Side-chain swaps in an antibody Fv against a YcgL domain

The target is a YcgL domain-containing protein from Gammaproteobacteria: MDIKVLAGNRKADTYLFVAADKDIDELPEALLALLGELRDVLEMDLTEGRQLVRCSGAEVLASIAEVGYYLQMPPAEYTNS

The starting Fv, with its heavy chain (HC) and light chain (LC) each numbered sequentially, is: VH: QVQLVQSGAEVKKPGESVKVSCKASGYTDNKPGIHWVRQAPGQGLEWMGWISVYYGVTQYNEKFKGRVTITADKSTSTAYMELSSLRSEDTAVYYCARMTFKDNYWGQGTTVTVSS VL: DIQMTQSPSSLSASVGDRVTITCKASQNIYLFLAWYQQKPGKAPKLLISSASSLQSGVPSRFSGSGSGTDFTLTISSLQPEDFATYFCQQDFRRPSTFGQGTKVEIK

Predicted starting complex, target first:
């Protein structure tokens, strides 16, 4: 799947993975409020078997299918859950 | 018309296992997964886990670690939740649900009663 | 895990009353909060997503507000069909967690 990676201006070191053709206006209000104004970071062809730094391609693709995006937050944000 | 139809009520003894099925029909998109949520009598809802059959991904609530197994059969569009080493506090209604950005709908629930 | 605390656990009200139910998250969940209605013997029904976004077919007397850790569901004029149990849910981080519920009963 062709995907694009976006970053917002309100949340440092936070990246949003979406289908390359995703209409940003279709994303949940909660997500857009979290991230603020989005900018393109990179595009890639993501496969199920691809290993990313903190997750697999299958995990990212499954999240995109479920909720329209995959949100990657900094590790420090997860230590308080 | 999208439907999630669950297997019937079960009565179990402590130490046994239960396997609840959830058959999905009427979907136009088969990539979104199935969540499992339970509700004990007079209690709130508790998320148990989720499965993406299409991508082969599962996630579990750590509270059920080692006792819950979520599987699916793609050919029958059926997800399964198996809970082992049952205790009386596992008495609950067990729901399957589809919770996507387009859809939020639930199976009818399966009552599991664990008694000695 | 993120704990969701609802209050009150139950309330008694009359038709026409304004009802307010609160939900508090143990950590910041931004706007990633949903409200559900559940009637006896039935599965939950989604009313509100993203803290304030009313689902299609849900009456406008239902509204949601809040952000961060403090959230409110309001029923502006209670109707007979609104006697039910209400739950909040966070879906910011897994495991997704629910409040214990608020039972709205007839006075």
């Amino acid at each position: 799947m062709d995907i694009k990676v976006l970053a917002g201006n309100r949340k440092a070191d936070t990246y949003l993975f979406v289908a390359a053709d995703k209409d940003i206006d279709e994303l949940p209000e909660a997500l857009l409020a979290l991230l603020g104004e989005l900018r393109d970071v990179l595009e890639m062809d993501l496969t199920e078997g691809r290993q990313l730094v903190r997750c697999s391609g299958a995990e990212v693709l499954a999240s995109i299918a479920e909720v329209g995006y995959y949100l990657q937050m900094p590790p420090a944000e997860y230590t308080n859950s | 018309q999208v439907q999630l139809v669950q297997s019937g009520a079960e009565v179990k003894k402590p130490g046994e296992s239960v396997k609840v099925s959830c058959k999905a029909s009427g979907y136009t998109d088969n990539k979104p997964g199935i969540h499992w949520v339970r509700q004990a009598p007079g209690q709130g809802l508790e998320w148990m886990g989720w499965i993406s059959v299409y991508y082969g991904v599962t996630q579990y609530n750590e509270k059920f670690k080692g006792r819950v197994t979520i599987t699916a059969d793609k050919s029958t569009s059926t997800a399964y939740m198996e809970l082992s080493s049952l205790r009386s506090e596992d008495t609950a209604v067990y729901y399957c649900a589809r919770m996507t950005f387009k859809d939020n709908y639930w199976g009818q629930g399966t009552t599991v009663t664990v008694s000695s | 895990d993120i704990q969701m605390t609802q209050s009150p656990s139950s309330l008694s009200a009359s038709v026409g009353d304004r009802v307010t139910i609160t939900c508090k998250a143990s950590q910041n969940i931004y706007l990633f909060l949903a409200w559900y209605q559940q009637k006896p013997g039935k599965a939950p029904k989604l009313l509100i997503s993203s803290a304030s976004s009313l689902q299609s077919g849900v009456p406008s007397r239902f509204s949601g507000s809040g952000s961060g850790t403090d959230f409110t569901l309001t029923i502006s004029s209670l109707q007979p069909e609104d006697f039910a149990t209400y739950f909040c849910q966070q879906d910011f981080r897994r495991p997704s967690t629910f409040g214990q519920g608020t039972k709205v009963e007839i006075k």

All structures and effects described here are computed rather than measured, and real binding may differ.

The first candidate, LC R93Y, is predicted to bind better. In CDR-L3, the arginine lies against the target's helical E77, whereas the tyrosine finds no lasting partner. Elsewhere, LC S50 settles against target E29 and A30 and hydrogen-bonds to the A30 backbone, so the benefit may be indirect. This variant becomes the working design.

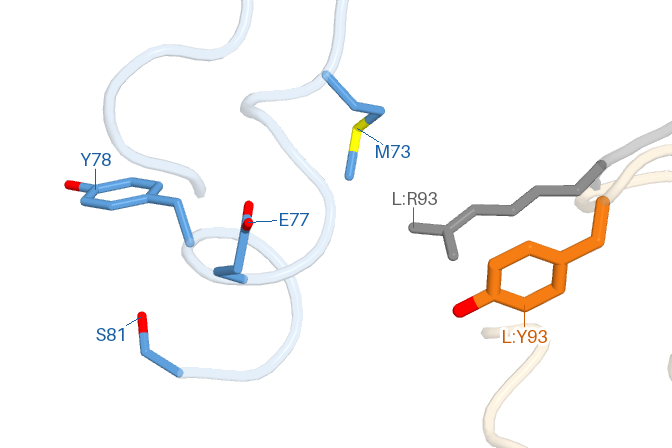
LC R93Y near target M73, E77, Y78 and S81, with the old side chain gray, the new one orange and target residues blue. In every panel, a dashed line is a polar contact in that particular model; the discussion ignores those that don't recur across predictions.

For LC Y30F with LC F32H, the predicted change in binding is a large decrease. In CDR-L1, Y30 hydrogen-bonds to target K11 and touches L34, while F32 covers the target's helical A30, L31 and L34. The candidate cannot be placed reliably on the target. Losing the hydroxyl or putting a polar ring on a hydrophobic patch could each be responsible. Both swaps are dropped.

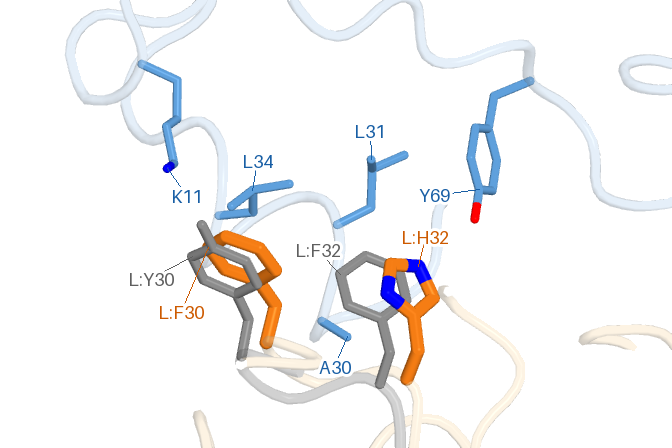
LC Y30F and F32H, overlaid on the earlier pose, with target K11, A30, L31, L34 and Y69.

When HC P32F and LC S53T are modeled together, the complex is stabilized. HC position 32, in CDR-H1, only grazes target E66 before and after, and the threonine in CDR-L2 keeps the serine's hydrogen bond to target E29. HC T100 gains contact with target V67, but HC H35 and W50 lose their hydrogen bonds to E66, and W50 leaves target A62. These contacts do not clearly explain the gain. Both swaps enter the working design.

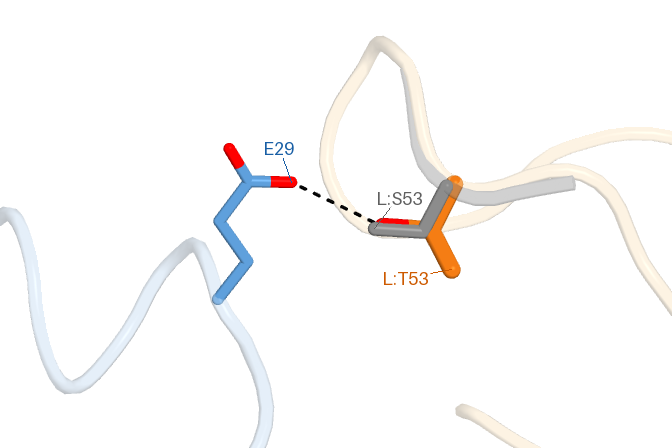
LC S53T beside target E29.

With HC R98W and HC T100A, the candidate is expected to bind worse. In CDR-H3, R98 forms a salt bridge with target E66, and T100 rests against E66 and V67. Both replacements merely brush E66. Loss of the charge pair is a plausible cause, although the swaps are not separated, and neither is kept.

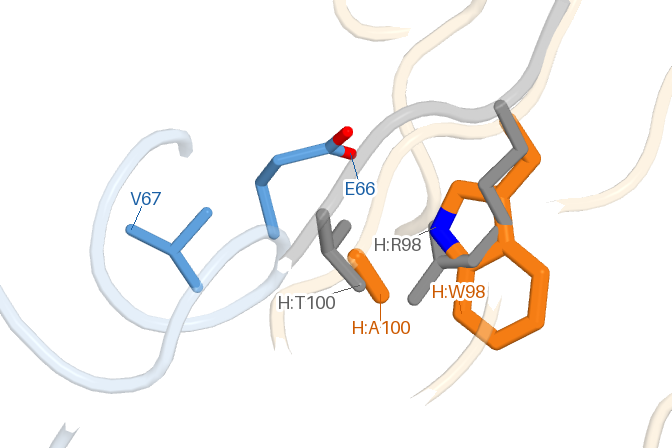
HC R98W and T100A with target E66 and V67.

The computed effect of HC K31S with HC Y55H is a large drop in binding. HC position 31 stays at the fringe, near target A65. In CDR-H2, the histidine retains the tyrosine's contacts with target E48, L61 and A62 and adds a hydrogen bond to E48, while HC F101 gains contact with target E26. The contacts leave the drop unexplained, and the pair is set aside.

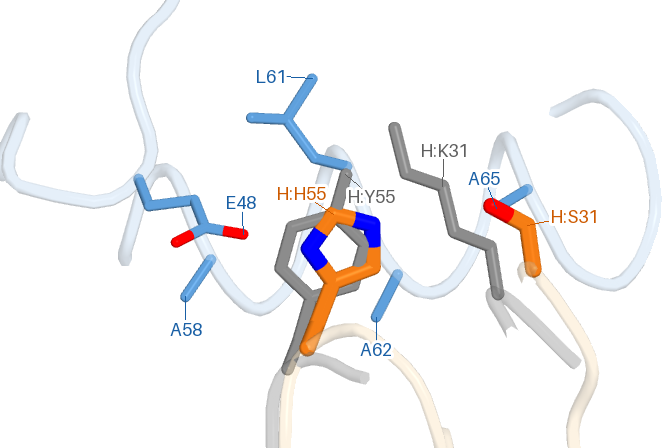
HC K31S and Y55H with target E48, A58, L61, A62 and A65.

Modeling HC F101Y with LC R94Y destabilizes the complex. F101, in CDR-H3, sits against target L27, P28 and V67. The tyrosine hydrogen-bonds to the target's E26 backbone but gives up L27, possibly a poor trade at a hydrophobic site. LC position 94 has no stable contact in either form. The working design is unchanged.

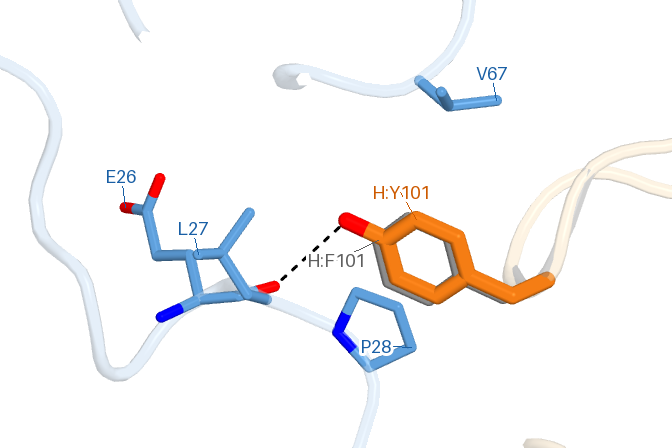
HC F101Y with target E26, L27, P28 and V67.

The LC S96Y candidate is predicted to bind about as well as the working design. Neither side chain engages the target from this CDR-L3 position. HC W50 regains a hydrogen bond to target E66 as the HC G33 backbone loses its own, perhaps an even exchange. The swap is not adopted.

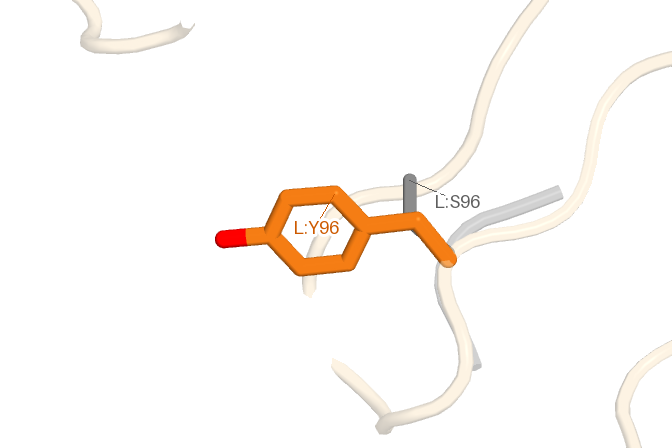
LC S96Y, with no target residue close enough to draw.

For HC T28S, the predicted change in binding is negligible. This CDR-H1 position makes no persistent target contact with either residue, so removing a methyl group probably matters little. Threonine stays.

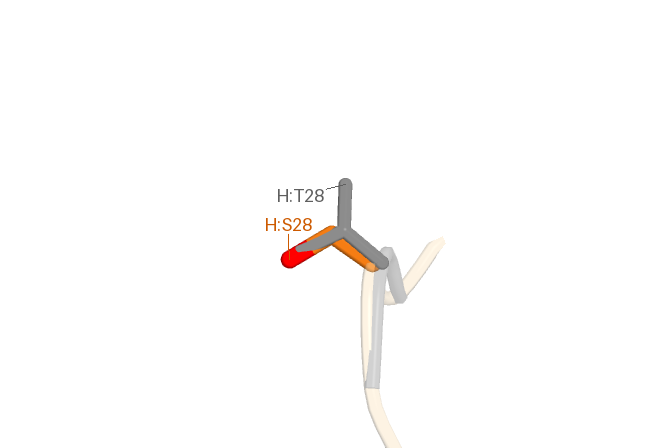
HC T28S, with no target residue within drawing range.

When HC G33L and LC S52Y are modeled, the complex is destabilized. The leucine keeps the glycine's backbone hydrogen bond to target E66 and also leans on that residue. The tyrosine turns a glancing contact with target E29 into a hydrogen bond. However, HC V57 loses target A62, suggesting that the added bulk may disturb the neighboring fit. Neither swap is retained.

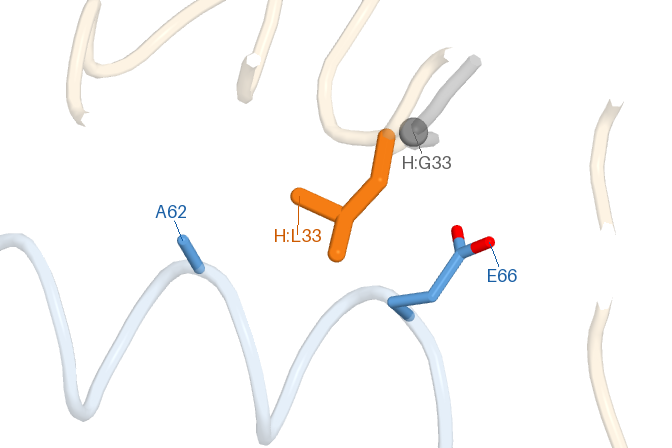
HC G33L with target A62 and E66.

The candidate combining HC F101M, LC L31I and LC Y93N is expected to bind far worse. Methionine holds none of the phenylalanine's contacts with target L27, P28 and V67. The isoleucine still meets target A30, and the asparagine only skims target E77 and Y78. LC F32 also loses target L31, and LC S50 loses target E29 and its hydrogen bond to A30. Weaker hydrophobic packing may contribute, but no single swap can be blamed. All are discarded.

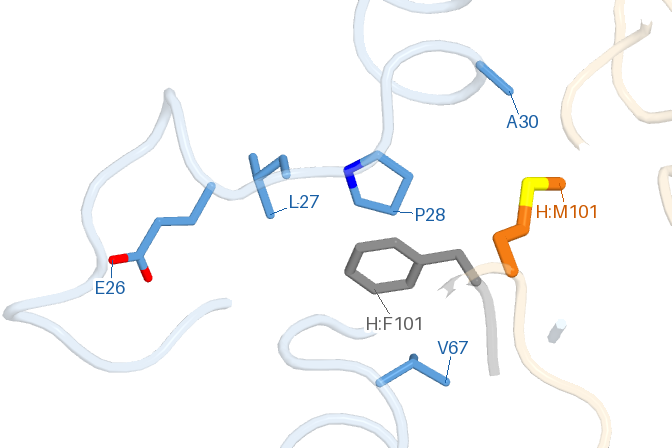
HC F101M with target E26, L27, P28, A30 and V67.

For LC Y30P, F32V and S50T together, computed binding decreases. Proline still touches target L34, but valine gives up the ring's hold on target A30, L31 and L34, and threonine loses the serine's contacts with target E29 and A30. LC T53 loses its hydrogen bond to target E29, and HC V57 leaves target A62. A new contact between LC F92 and target L71 apparently cannot compensate, and the working design stands.

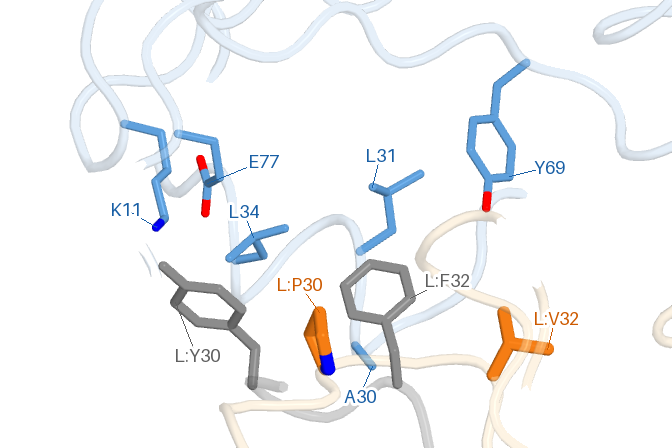
LC Y30P and F32V with target K11, A30, L31, L34, Y69 and E77.

Modeling HC T100P leaves the stability of the complex about the same. Proline gives up the threonine's contacts with target E66 and V67, which suggests that they contribute little. It also points to R98W as the likelier problem in the earlier pairing with T100A. The proline is not carried forward.

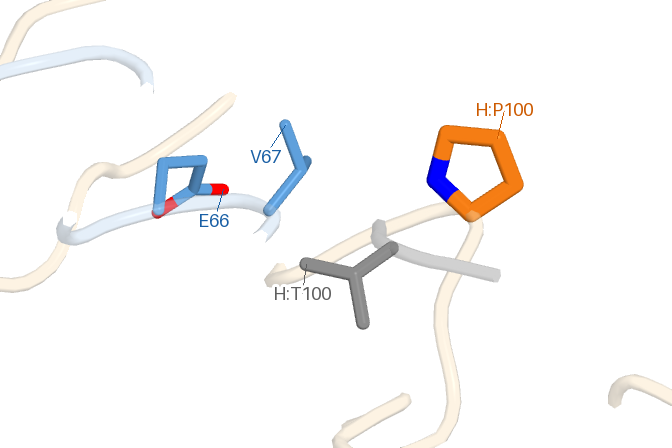
HC T100P with target E66 and V67.

With LC Y93I, R94Y and S96Y, the candidate is predicted to bind better. Unlike the tyrosine it replaces, I93 nestles against the target's helical Y78. Positions 94 and 96 remain without steady partners, and LC F92 loses target L34. The new hydrophobic contact is a reasonable explanation, though the tyrosines could help by shaping CDR-L3. All three swaps join the working design.

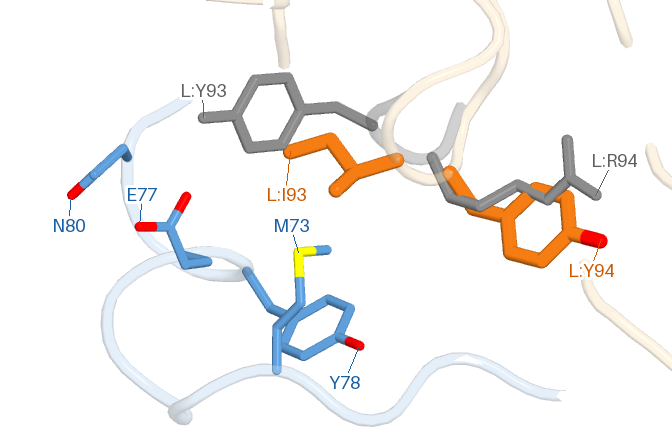
LC Y93I and R94Y with target M73, E77, Y78 and N80.

The predicted change for LC T53S, I93R and Y96S, all returns to starting residues, is a decrease in binding. Serine preserves the hydrogen bond to target E29, and position 96 stays out of contact. Arginine loses the isoleucine's contact with target Y78, and LC Q27 parts from target N80. This fits a preference for a hydrophobic residue at LC 93, without isolating it. The reversions are rejected.

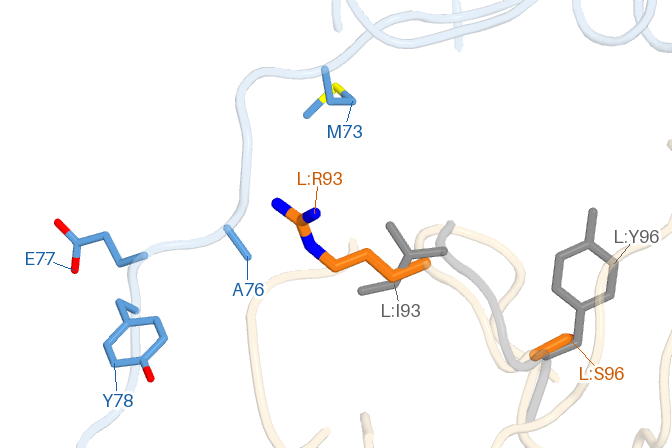
LC I93R and Y96S with target M73, A76, E77 and Y78.

When HC R98L, T100I and K102R are modeled, the complex is strongly destabilized. Leucine removes the salt bridge to target E66, and isoleucine touches E66 but no longer V67. The lysine sits near the like-charged target K22, whereas the arginine has no steady contact. The Fv shifts, breaking the HC G33 hydrogen bond to E66 and the HC F101 contact with V67. The lost salt bridge is again a likely contributor, and these swaps are dropped.

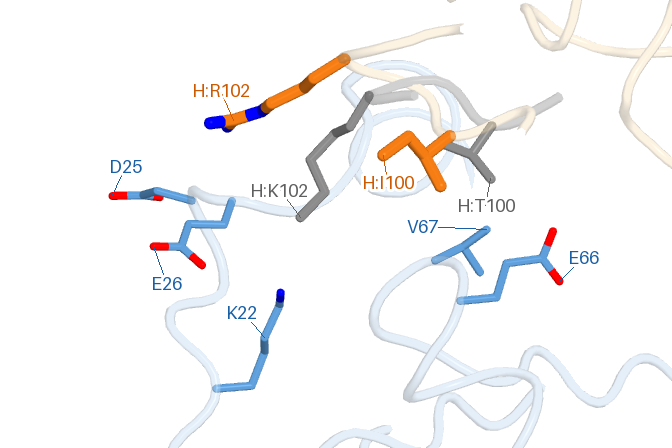
HC T100I and K102R with target K22, D25, E26, E66 and V67.

The candidate with HC Y54F and LC F32Y is expected to bind far worse. HC Y54 lies only at the edge of target E48, while LC F32 covers target A30, L31 and L34. No dependable binding arrangement emerges after the swaps. A hydroxyl may be hard to accommodate on that nonpolar patch, although Y54F cannot be excused. Neither is kept.

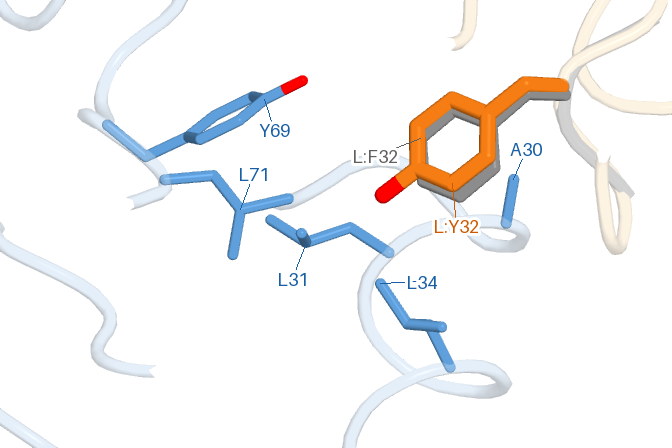
LC F32Y, overlaid on the earlier pose, with target A30, L31, L34, Y69 and L71.

For HC V57E with LC F32L, computed binding falls sharply. V57, in CDR-H2, rests on the target's helical A58, E59 and A62, where a glutamate would bring like charges together. Leucine offers less surface than phenylalanine to target A30, L31 and L34. These explanations are tentative because the candidate's placement is uncertain, and the working design is retained.

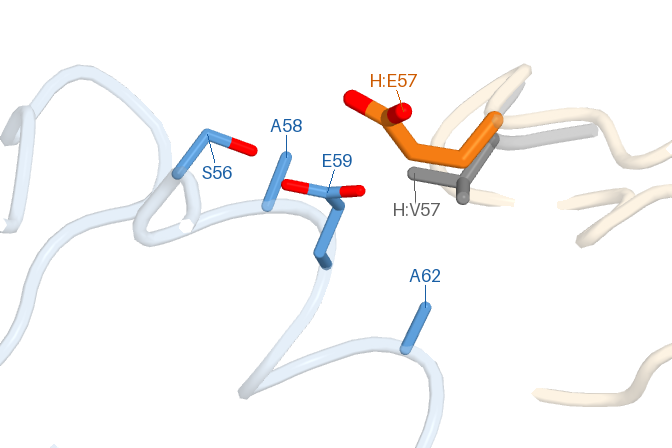
HC V57E, overlaid on the earlier pose, with target S56, A58, E59 and A62.

The best design overall carries HC P32F and LC S53T, R93I, R94Y and S96Y. It is predicted to bind far better than the start, with moderate confidence in the modeled interface.

Its sequence is: VH: QVQLVQSGAEVKKPGESVKVSCKASGYTDNKFGIHWVRQAPGQGLEWMGWISVYYGVTQYNEKFKGRVTITADKSTSTAYMELSSLRSEDTAVYYCARMTFKDNYWGQGTTVTVSS VL: DIQMTQSPSSLSASVGDRVTITCKASQNIYLFLAWYQQKPGKAPKLLISSASTLQSGVPSRFSGSGSGTDFTLTISSLQPEDFATYFCQQDFIYPYTFGQGTKVEIK

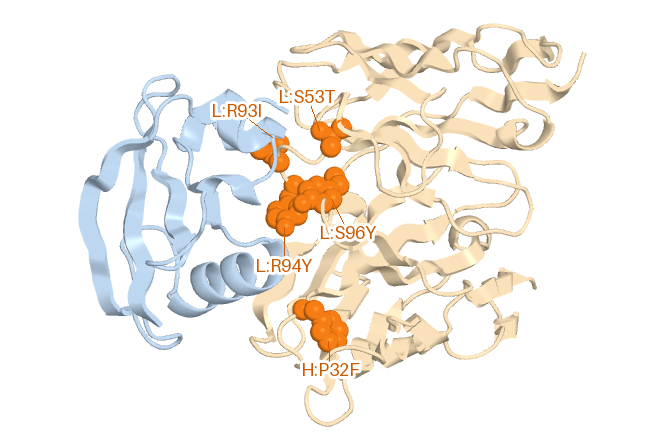
The final complex, with the target pale blue, the Fv pale orange and side chains that differ from the start as orange spheres.

For this target, the predictions favor hydrophobic packing supported by well-placed polar contacts. They favor phenylalanine at LC 32, over target A30, L31 and L34, and at HC 101, against target L27, P28 and V67. Every candidate replacing either ring fares worse, although each also carries other swaps. Target E66 is best served by arginine at HC 98 and the backbone of a small HC G33.

Around these, the favored design keeps HC Y55 and V57 on the target helix bearing A62, LC Y30 at target K11 and L34, and the small hydroxyl-bearing LC S50 and T53 at target E29. LC 93 appears to suit a hydrophobic residue, with isoleucine reaching target Y78. HC 28, HC 100 and LC 96 tolerate the single swaps tried. The predictions argue against smaller or more polar replacements for the two phenylalanines, removing the positive charge beside target E66, placing an acid near target E59, and assuming that an extra hydrogen bond makes up for lost packing.